The binder covered a largely helical surface of its target, an AbiV family abortive infection protein from an unclassified Methyloversatilis. Aromatic and aliphatic side chains lay exposed there, mixed with arginines, lysines and small polar residues. The binder was a three-helix miniprotein of 73 residues. All structures and binding effects here were model predictions, and experiments might tell a different story.

The target sequence was: MPKTNKPSIALTSKLLRRYRDASIDNARELLYEAELLLKHNHYARAYYSSVAAIEEVGTSVQVFDALGRNVRDPDVANRVVLNLGDYARKVTAAVFPWLLIVPGRRDEVMPYISKMIKRQIPKLDAIHTELDGKGPQGPQINTPNYRVTLTDAEIWLGLAKDIYTHAEAYVLFAPTKIRTKAEDEVFAMKSAALAAVTSSPEFWEYYISCMKTGNATFEAAVADYVRAQTSGGSEVRNGYDDEEA

The starting binder was: MAEKELSDEEIKEAARIMAEFNDRIEEIKRKNGGKIDLEEANEAKDEALRKLMKLGNAKVIHMLFEFYAPATE

Here is the predicted structure of the unmutated complex.
Amino acid sequence: MPKTNKPSIALTSKLLRRYRDASIDNARELLYEAELLLKHNHYARAYYSSVAAIEEVGTSVQVFDALGRNVRDPDVANRVVLNLGDYARKVTAAVFPWLLIVPGRRDEVMPYISKMIKRQIPKLDAIHTELDGKGPQGPQINTPNYRVTLTDAEIWLGLAKDIYTHAEAYVLFAPTKIRTKAEDEVFAMKSAALAAVTSSPEFWEYYISCMKTGNATFEAAVADYVRAQTSGGSEVRNGYDDEEA
Amino acid sequence: MAEKELSDEEIKEAARIMAEFNDRIEEIKRKNGGKIDLEEANEAKDEALRKLMKLGNAKVIHMLFEFYAPATE
Repeated sequence: MPKTNKPSIALTSKLLRRYRDASIDNARELLYEAELLLKHNHYARAYYSSVAAIEEVGTSVQVFDALGRNVRDPDVANRVVLNLGDYARKVTAAVFPWLLIVPGRRDEVMPYISKMIKRQIPKLDAIHTELDGKGPQGPQINTPNYRVTLTDAEIWLGLAKDIYTHAEAYVLFAPTKIRTKAEDEVFAMKSAALAAVTSSPEFWEYYISCMKTGNATFEAAVADYVRAQTSGGSEVRNGYDDEEA
Repeated sequence: MAEKELSDEEIKEAARIMAEFNDRIEEIKRKNGGKIDLEEANEAKDEALRKLMKLGNAKVIHMLFEFYAPATE
């Protein structure tokens, strides 16, 4: 689509702080409710509330990141809103604070995050009955409690609690990371333009070497790499790896 | 945040993992008419993440997550 003619949502720091707080508070409420539901053997509903809590955590983390961005720029604001509607990005954002602190638990967390992204148990299946015309013995009724086991509910509640605890500390107490104009331009960059940079093996060696000598973000590394290529006169070989396929 | 510093050998390994991940994403797009299949993309991300976690450096993990979102656009 061309750059939209639709009105962008007017984002302000005050609105974003309210959203950050409201979403993390709602995640806490959902976890409290999930615990009560699990205690009373409503495990399909406990599962639903646990997954919903993880999504609310993801929203809060994405909004926290946006506090450091120039959301007066329509391209930046539109990317923030787009990302808030993307389930995979929301789940990734939710686990990010945990991955910063507890590297030894990552093998436990990632299989469940992959399952969430694939929606192995869709949230609606934890809420609604369904007439299934394809049962092995003819039509049958699928219920939430048939689809969602106690073990599913316990695992997801535990995961959601761990995600929430690390994310709450992060969004409430970590310093806001202020992004530069160049970083925001990369954040709003279209996929094809970014792929031209990330196709270069030289870019990856550059970026990771920057991390050895300092604290480069991905966005800063892209911006610096492109600037260095323009200033140095070096040709960027963006299609190089594609020719080998 | 306290984290293990990467040796030169580990930097080259991380770069290889990221280049492989990028190549896998571009292949998925090429096979699907320029569109990303999120299931395949997530499998590629999980594989890259498992390899990067062996390095014990949280910054390379953050790098993968920062790249994953724009890579799958």

Each variant was built on the best design so far, the incumbent, and compared with it.

We began with L6E and A15M. The binder's Leu6, in a loop, grazed the target's Ile208 and Lys212, while Ala15, in helix 1, rested on its Trp204 and Glu205. Under these edits, predicted binding was far worse. No reliable pose emerged. Methionine may have been too large for the alanine's place, though either edit could have been responsible.

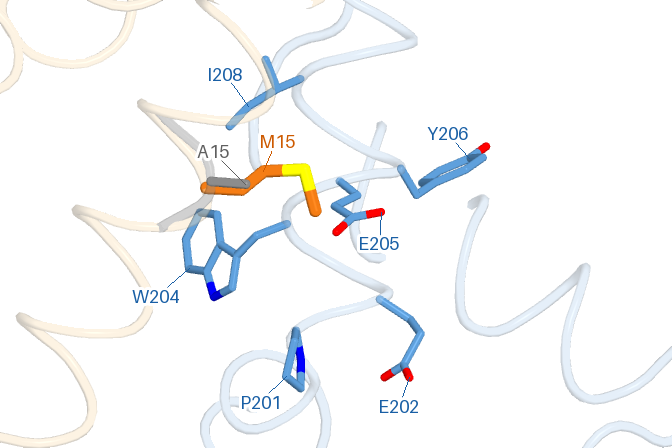
A15M is overlaid on the earlier pose near Trp204 and Glu205, with the old side chain gray, the new one orange and target residues blue. Dashes in these pictures mark polar contacts in a single prediction; the description keeps to bonds found in a majority of the models.

Next came I11V and A15V, both in helix 1, where Ile11 lay against the target's Ile208 and Ala15 against Trp204 and Glu205. The pair was expected to lower affinity sharply. The binder could not be placed with confidence. Trimming one side chain while enlarging the other perhaps spoiled the helix's fit.

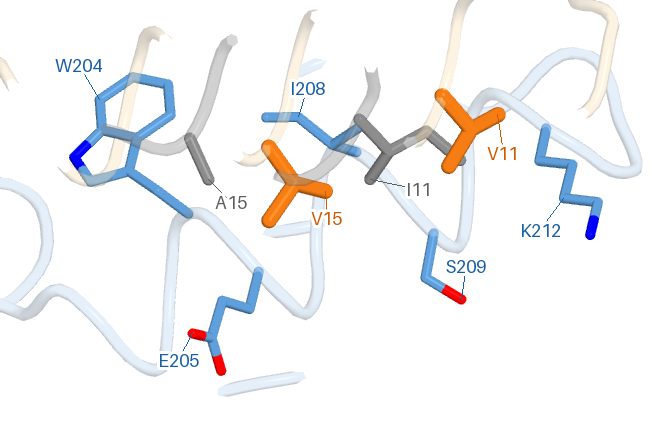
A15V and I11V are shown with the target's Trp204, Glu205 and Ile208.

I11L and K59R changed the isoleucine touching the target's Ile208 and a helix 3 lysine touching its Met211. This variant was predicted to bind far less avidly than the incumbent. Its pose was uncertain, so no contacts explained why such conservative edits cost so much.

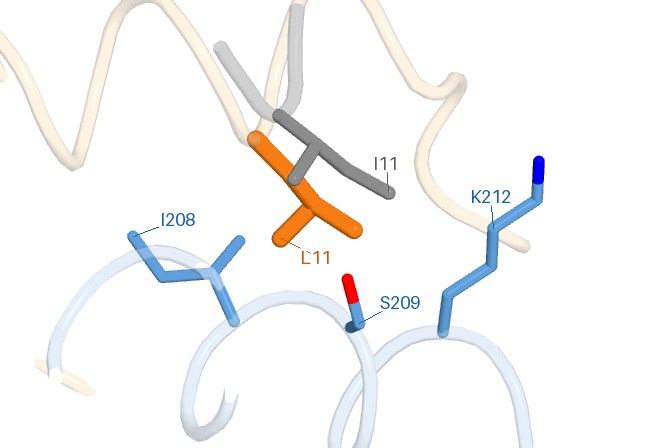
I11L is overlaid on the earlier pose beside the target's Ile208, Ser209 and Lys212.

Then came M53Y and E66H. Met53, in helix 2, brushed the target's Asp107, and Glu66, in helix 3, leaned on its Phe218. Modelled binding was much worse. With no dependable pose, neither new ring could be singled out.

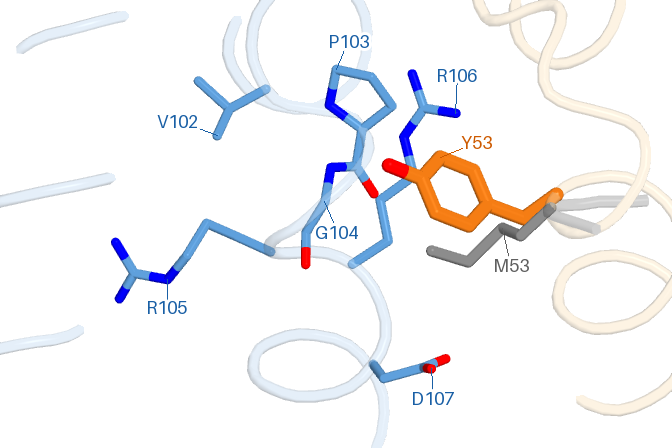
M53Y is overlaid on the earlier pose beside target residues Val102 through Asp107.

N22L and M53D replaced a helix 1 asparagine that touched and hydrogen-bonded to the target's Thr198, and the methionine near Asp107. They were expected to reduce affinity greatly. Again the pose was unresolved. Leucine could not supply that hydrogen bond, and aspartate may have been repelled by Asp107.

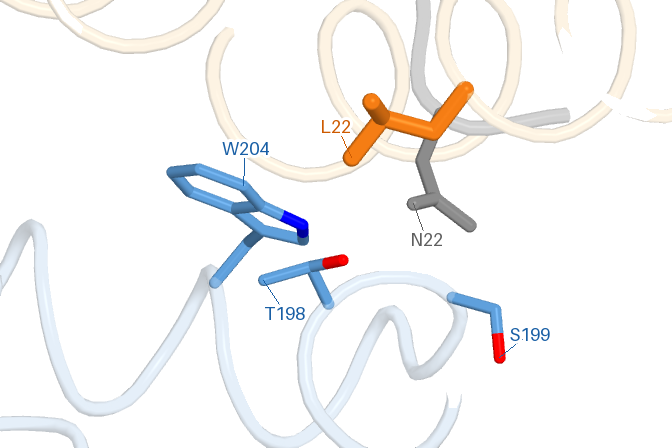
N22L is shown with the target's Thr198, Ser199 and Trp204.

N22S, on its own, changed the same partner of the target's Thr198. The variant was predicted to bind more avidly, and became the incumbent. Ser22 kept both the hydrogen bond and the packing. The contacts did not explain the gain, although a shorter polar side chain may have fitted more easily.

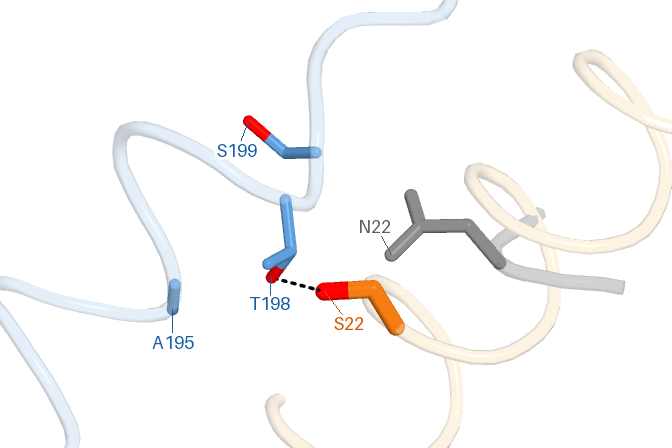
N22S is shown with the target's Ala195, Thr198 and Ser199.

L6I and E73D altered loops at opposite ends of the binder. Leu6 skimmed the target's Ile208 and Lys212, and Glu73 formed a salt bridge with its Arg79. Predicted binding was about the same, so neither edit was kept. Ile6 sat more fully on both neighbors, and Asp73 paired with Arg79 and Arg89, apparently for little return.

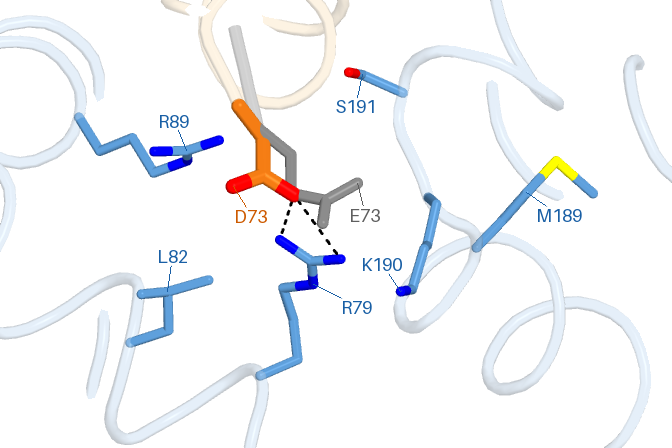
E73D is shown with the target's Arg79, Arg89 and Ser191.

F65M and P70I both fell in helix 3. Phe65 lay on the target's Leu99, Met110 and Ile117, and Pro70 on its Leu194. The pair was expected to raise affinity greatly, and both were carried forward. Met65 now met Thr92, Ile70 met Arg89 and Phe218, and the binder's Glu73 settled against Ser191. A flexible methionine and the removal of a proline may have let the helix seat better, but their contributions were never separated.

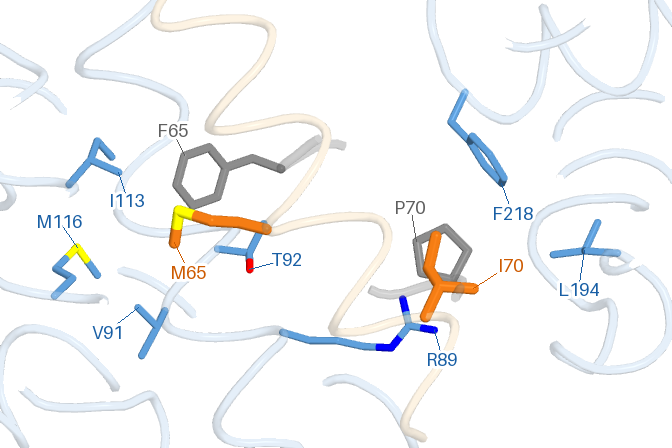
F65M and P70I are shown with the target's Arg89, Thr92, Leu194 and Phe218.

H62D replaced a helix 3 histidine that hydrogen-bonded to the backbone of the target's Thr92 and nestled against Thr92, Phe96 and Leu99. The variant was predicted to bind less avidly than the incumbent. Asp62 formed a salt bridge with Arg106 instead, and contacts shifted elsewhere. The new charge pair probably could not repay the loss of the ring's packing and hydrogen bond.

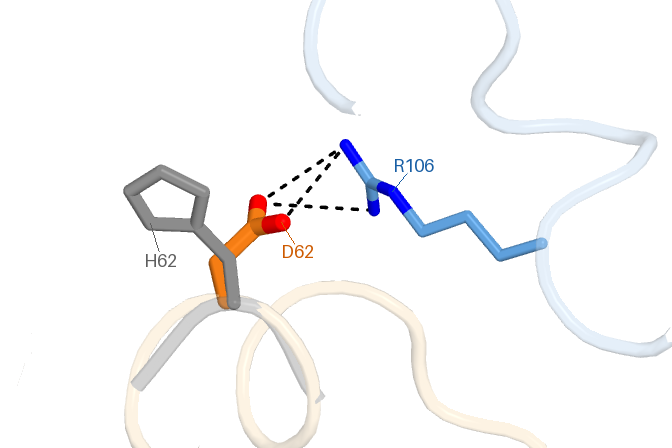
H62D is shown near the target's Arg106, with the old binder overlaid on the new pose.

With M65Y and A69P we stayed in helix 3, where Met65 touched the target's Thr92 and Ala69 its Ala88 and Arg89. Computed binding was worse. Tyr65 lay on Met110 and hydrogen-bonded to its backbone, Pro69 contacted Arg89 and Thr92, and the binder's Ser22 and Glu73 lost hydrogen bonds to the target's backbone. A bulky ring or a helix-straining proline could have shifted the fit.

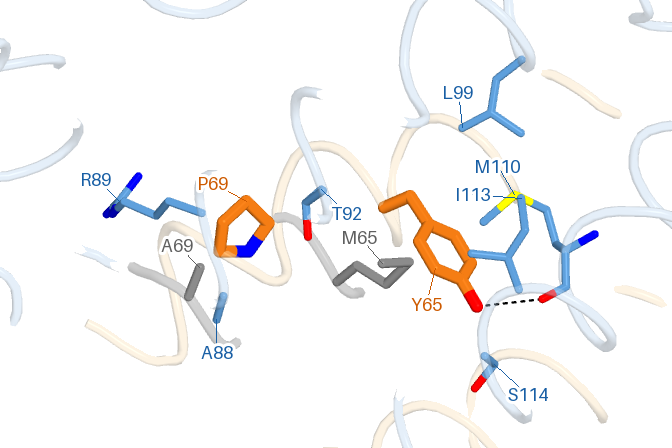
M65Y and A69P are shown with the target's Arg89, Thr92 and Met110.

I11Q and M18Y took us back to helix 1, where Ile11 covered the target's Ile208 and Met18 its Trp204. They were expected to lower affinity steeply. No trustworthy pose was found. A polar amide may have suited the greasy Ile208 poorly, or tyrosine may have crowded the tryptophan.

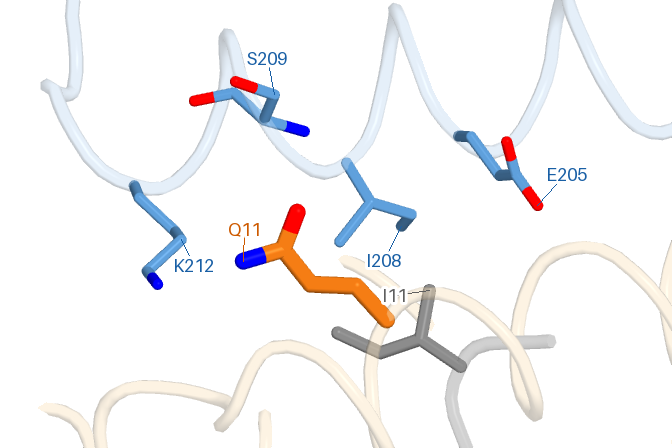
I11Q is shown with the target's Glu205, Ile208 and Lys212.

A15L changed only the alanine facing the target's Trp204 and Glu205. The variant was predicted to bind far less avidly. It had no convincing pose, and here a single edit was responsible. Taken with the methionine and valine variants, this suggested little room beyond a methyl group.

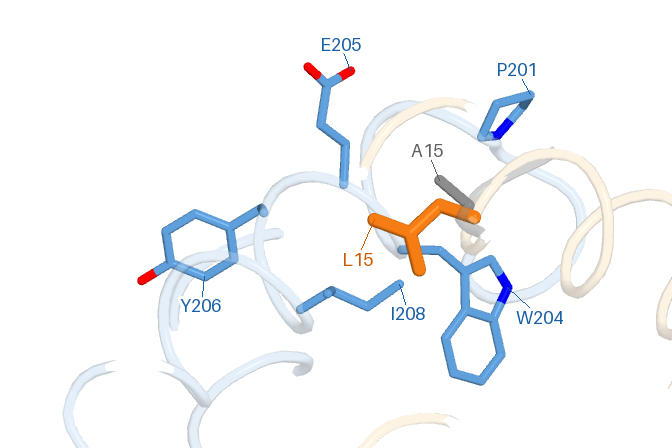
A15L is overlaid on the earlier pose near the target's Trp204, Glu205 and Ile208.

E3V and A19R changed a loop glutamate that barely reached the target's Pro103 and Arg106, and a helix 1 alanine on its Pro201. Predicted binding was essentially unaffected, and the incumbent stayed. Val3 had no lasting contact, while Arg19 still touched Pro201. The binder's Asp8 gained a salt bridge to Lys212 while Ser22 lost contacts with Thr198, so gains and losses perhaps cancelled.

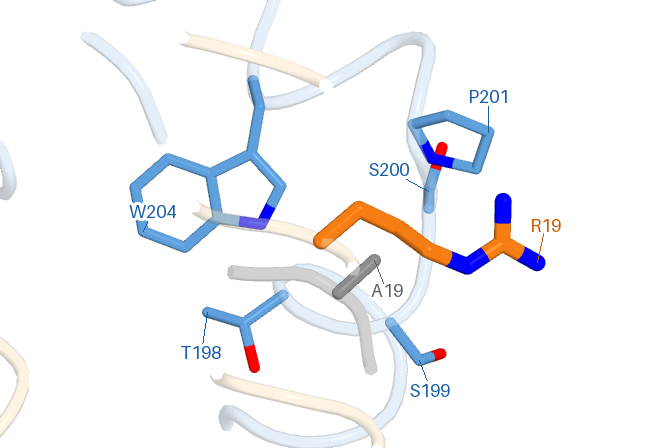
A19R is shown with the target's Thr198, Pro201 and Trp204.

E73D then appeared alone. Glu73 formed salt bridges with the target's Arg79 and Arg89, and touched Ser191 with a hydrogen bond to its backbone. The edit was expected to leave affinity roughly intact, and was not kept. Asp73 held both arginines but left Ser191 and approached the like-charged Asp86. The charge seemed to matter more than the length.

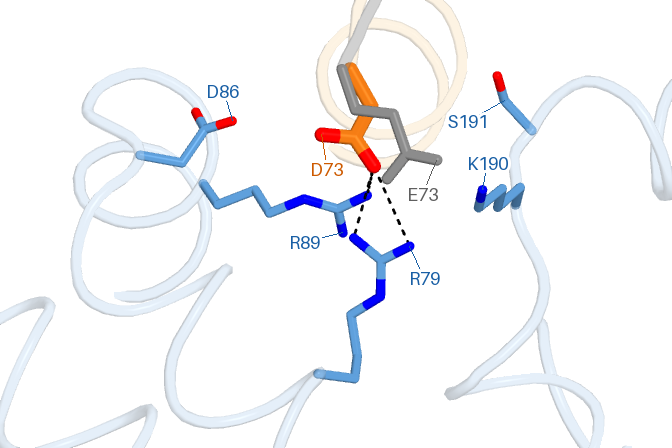
E73D is shown with the target's Arg79, Asp86, Arg89 and Ser191.

E3D and D23Q changed the glutamate on the fringe of the target's Pro103 and Arg106, and a helix 1 aspartate that just grazed its Ser199. The variant was predicted to bind more avidly, and became the incumbent. Asp3 made no steady contact, whereas Gln23 lay on Ser199 and hydrogen-bonded to its backbone. Helix 2 gained contacts with Ser114, Arg119 and Gln120, while Glu73 let go of Ser191. Glutamine's longer reach and ability to donate a hydrogen bond offered a plausible explanation, but the edit was never tested alone.

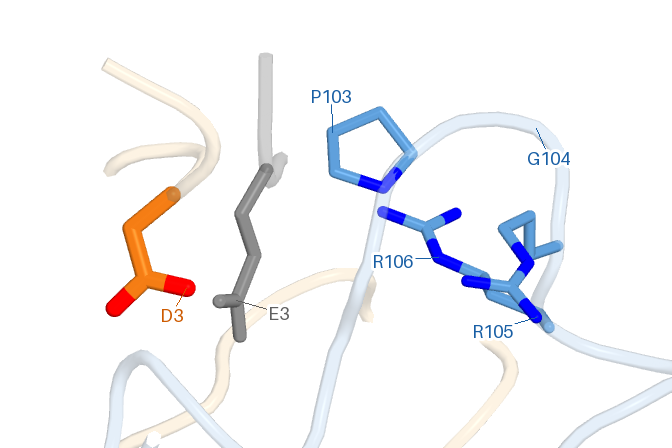
E3D is shown with the target's Pro103, Gly104, Arg105 and Arg106.

That design was the best overall. It carried E3D, N22S, D23Q, F65M and P70I, had a confidently modelled interface, and was predicted to bind far better than the start.

Its sequence was: MADKELSDEEIKEAARIMAEFSQRIEEIKRKNGGKIDLEEANEAKDEALRKLMKLGNAKVIHMLMEFYAIATE

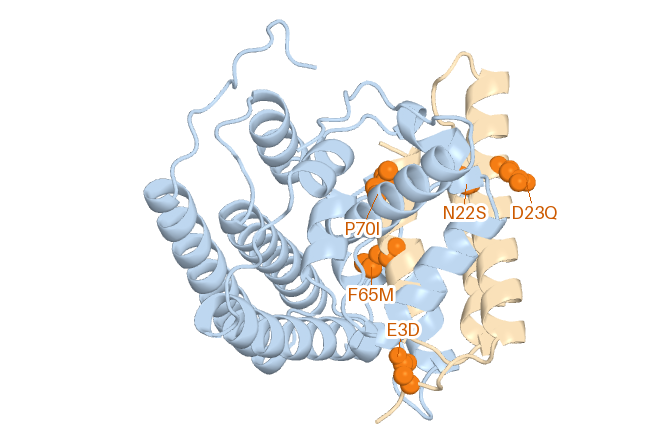
The final complex is shown with the target pale blue, the binder pale orange and the changed side chains as orange spheres.

So what did this target want? The predictions favored nonpolar cover for its Trp204 and Ile208, supplied by the binder's Ile11, Met18, Met63 and Phe67, with a small alanine at position 15. Beside the target's Thr198 and Ser199, they favored neutral hydrogen-bonding side chains, Ser22 and Gln23. In helix 3 they favored His62 and Met65 against the target's Thr92 and Val95, with Ile70 on Phe218, although Met65 and Ile70 were supported only as a pair. Either acid at binder position 73 served for the target's Arg79 and Arg89.

The predictions argued against bulk at binder position 15, aspartate at 62, and tyrosine at 65 combined with proline at 69. Every variant that changed Ile11 or Met53 also fared much worse, but each carried a second edit, so those warnings were less certain.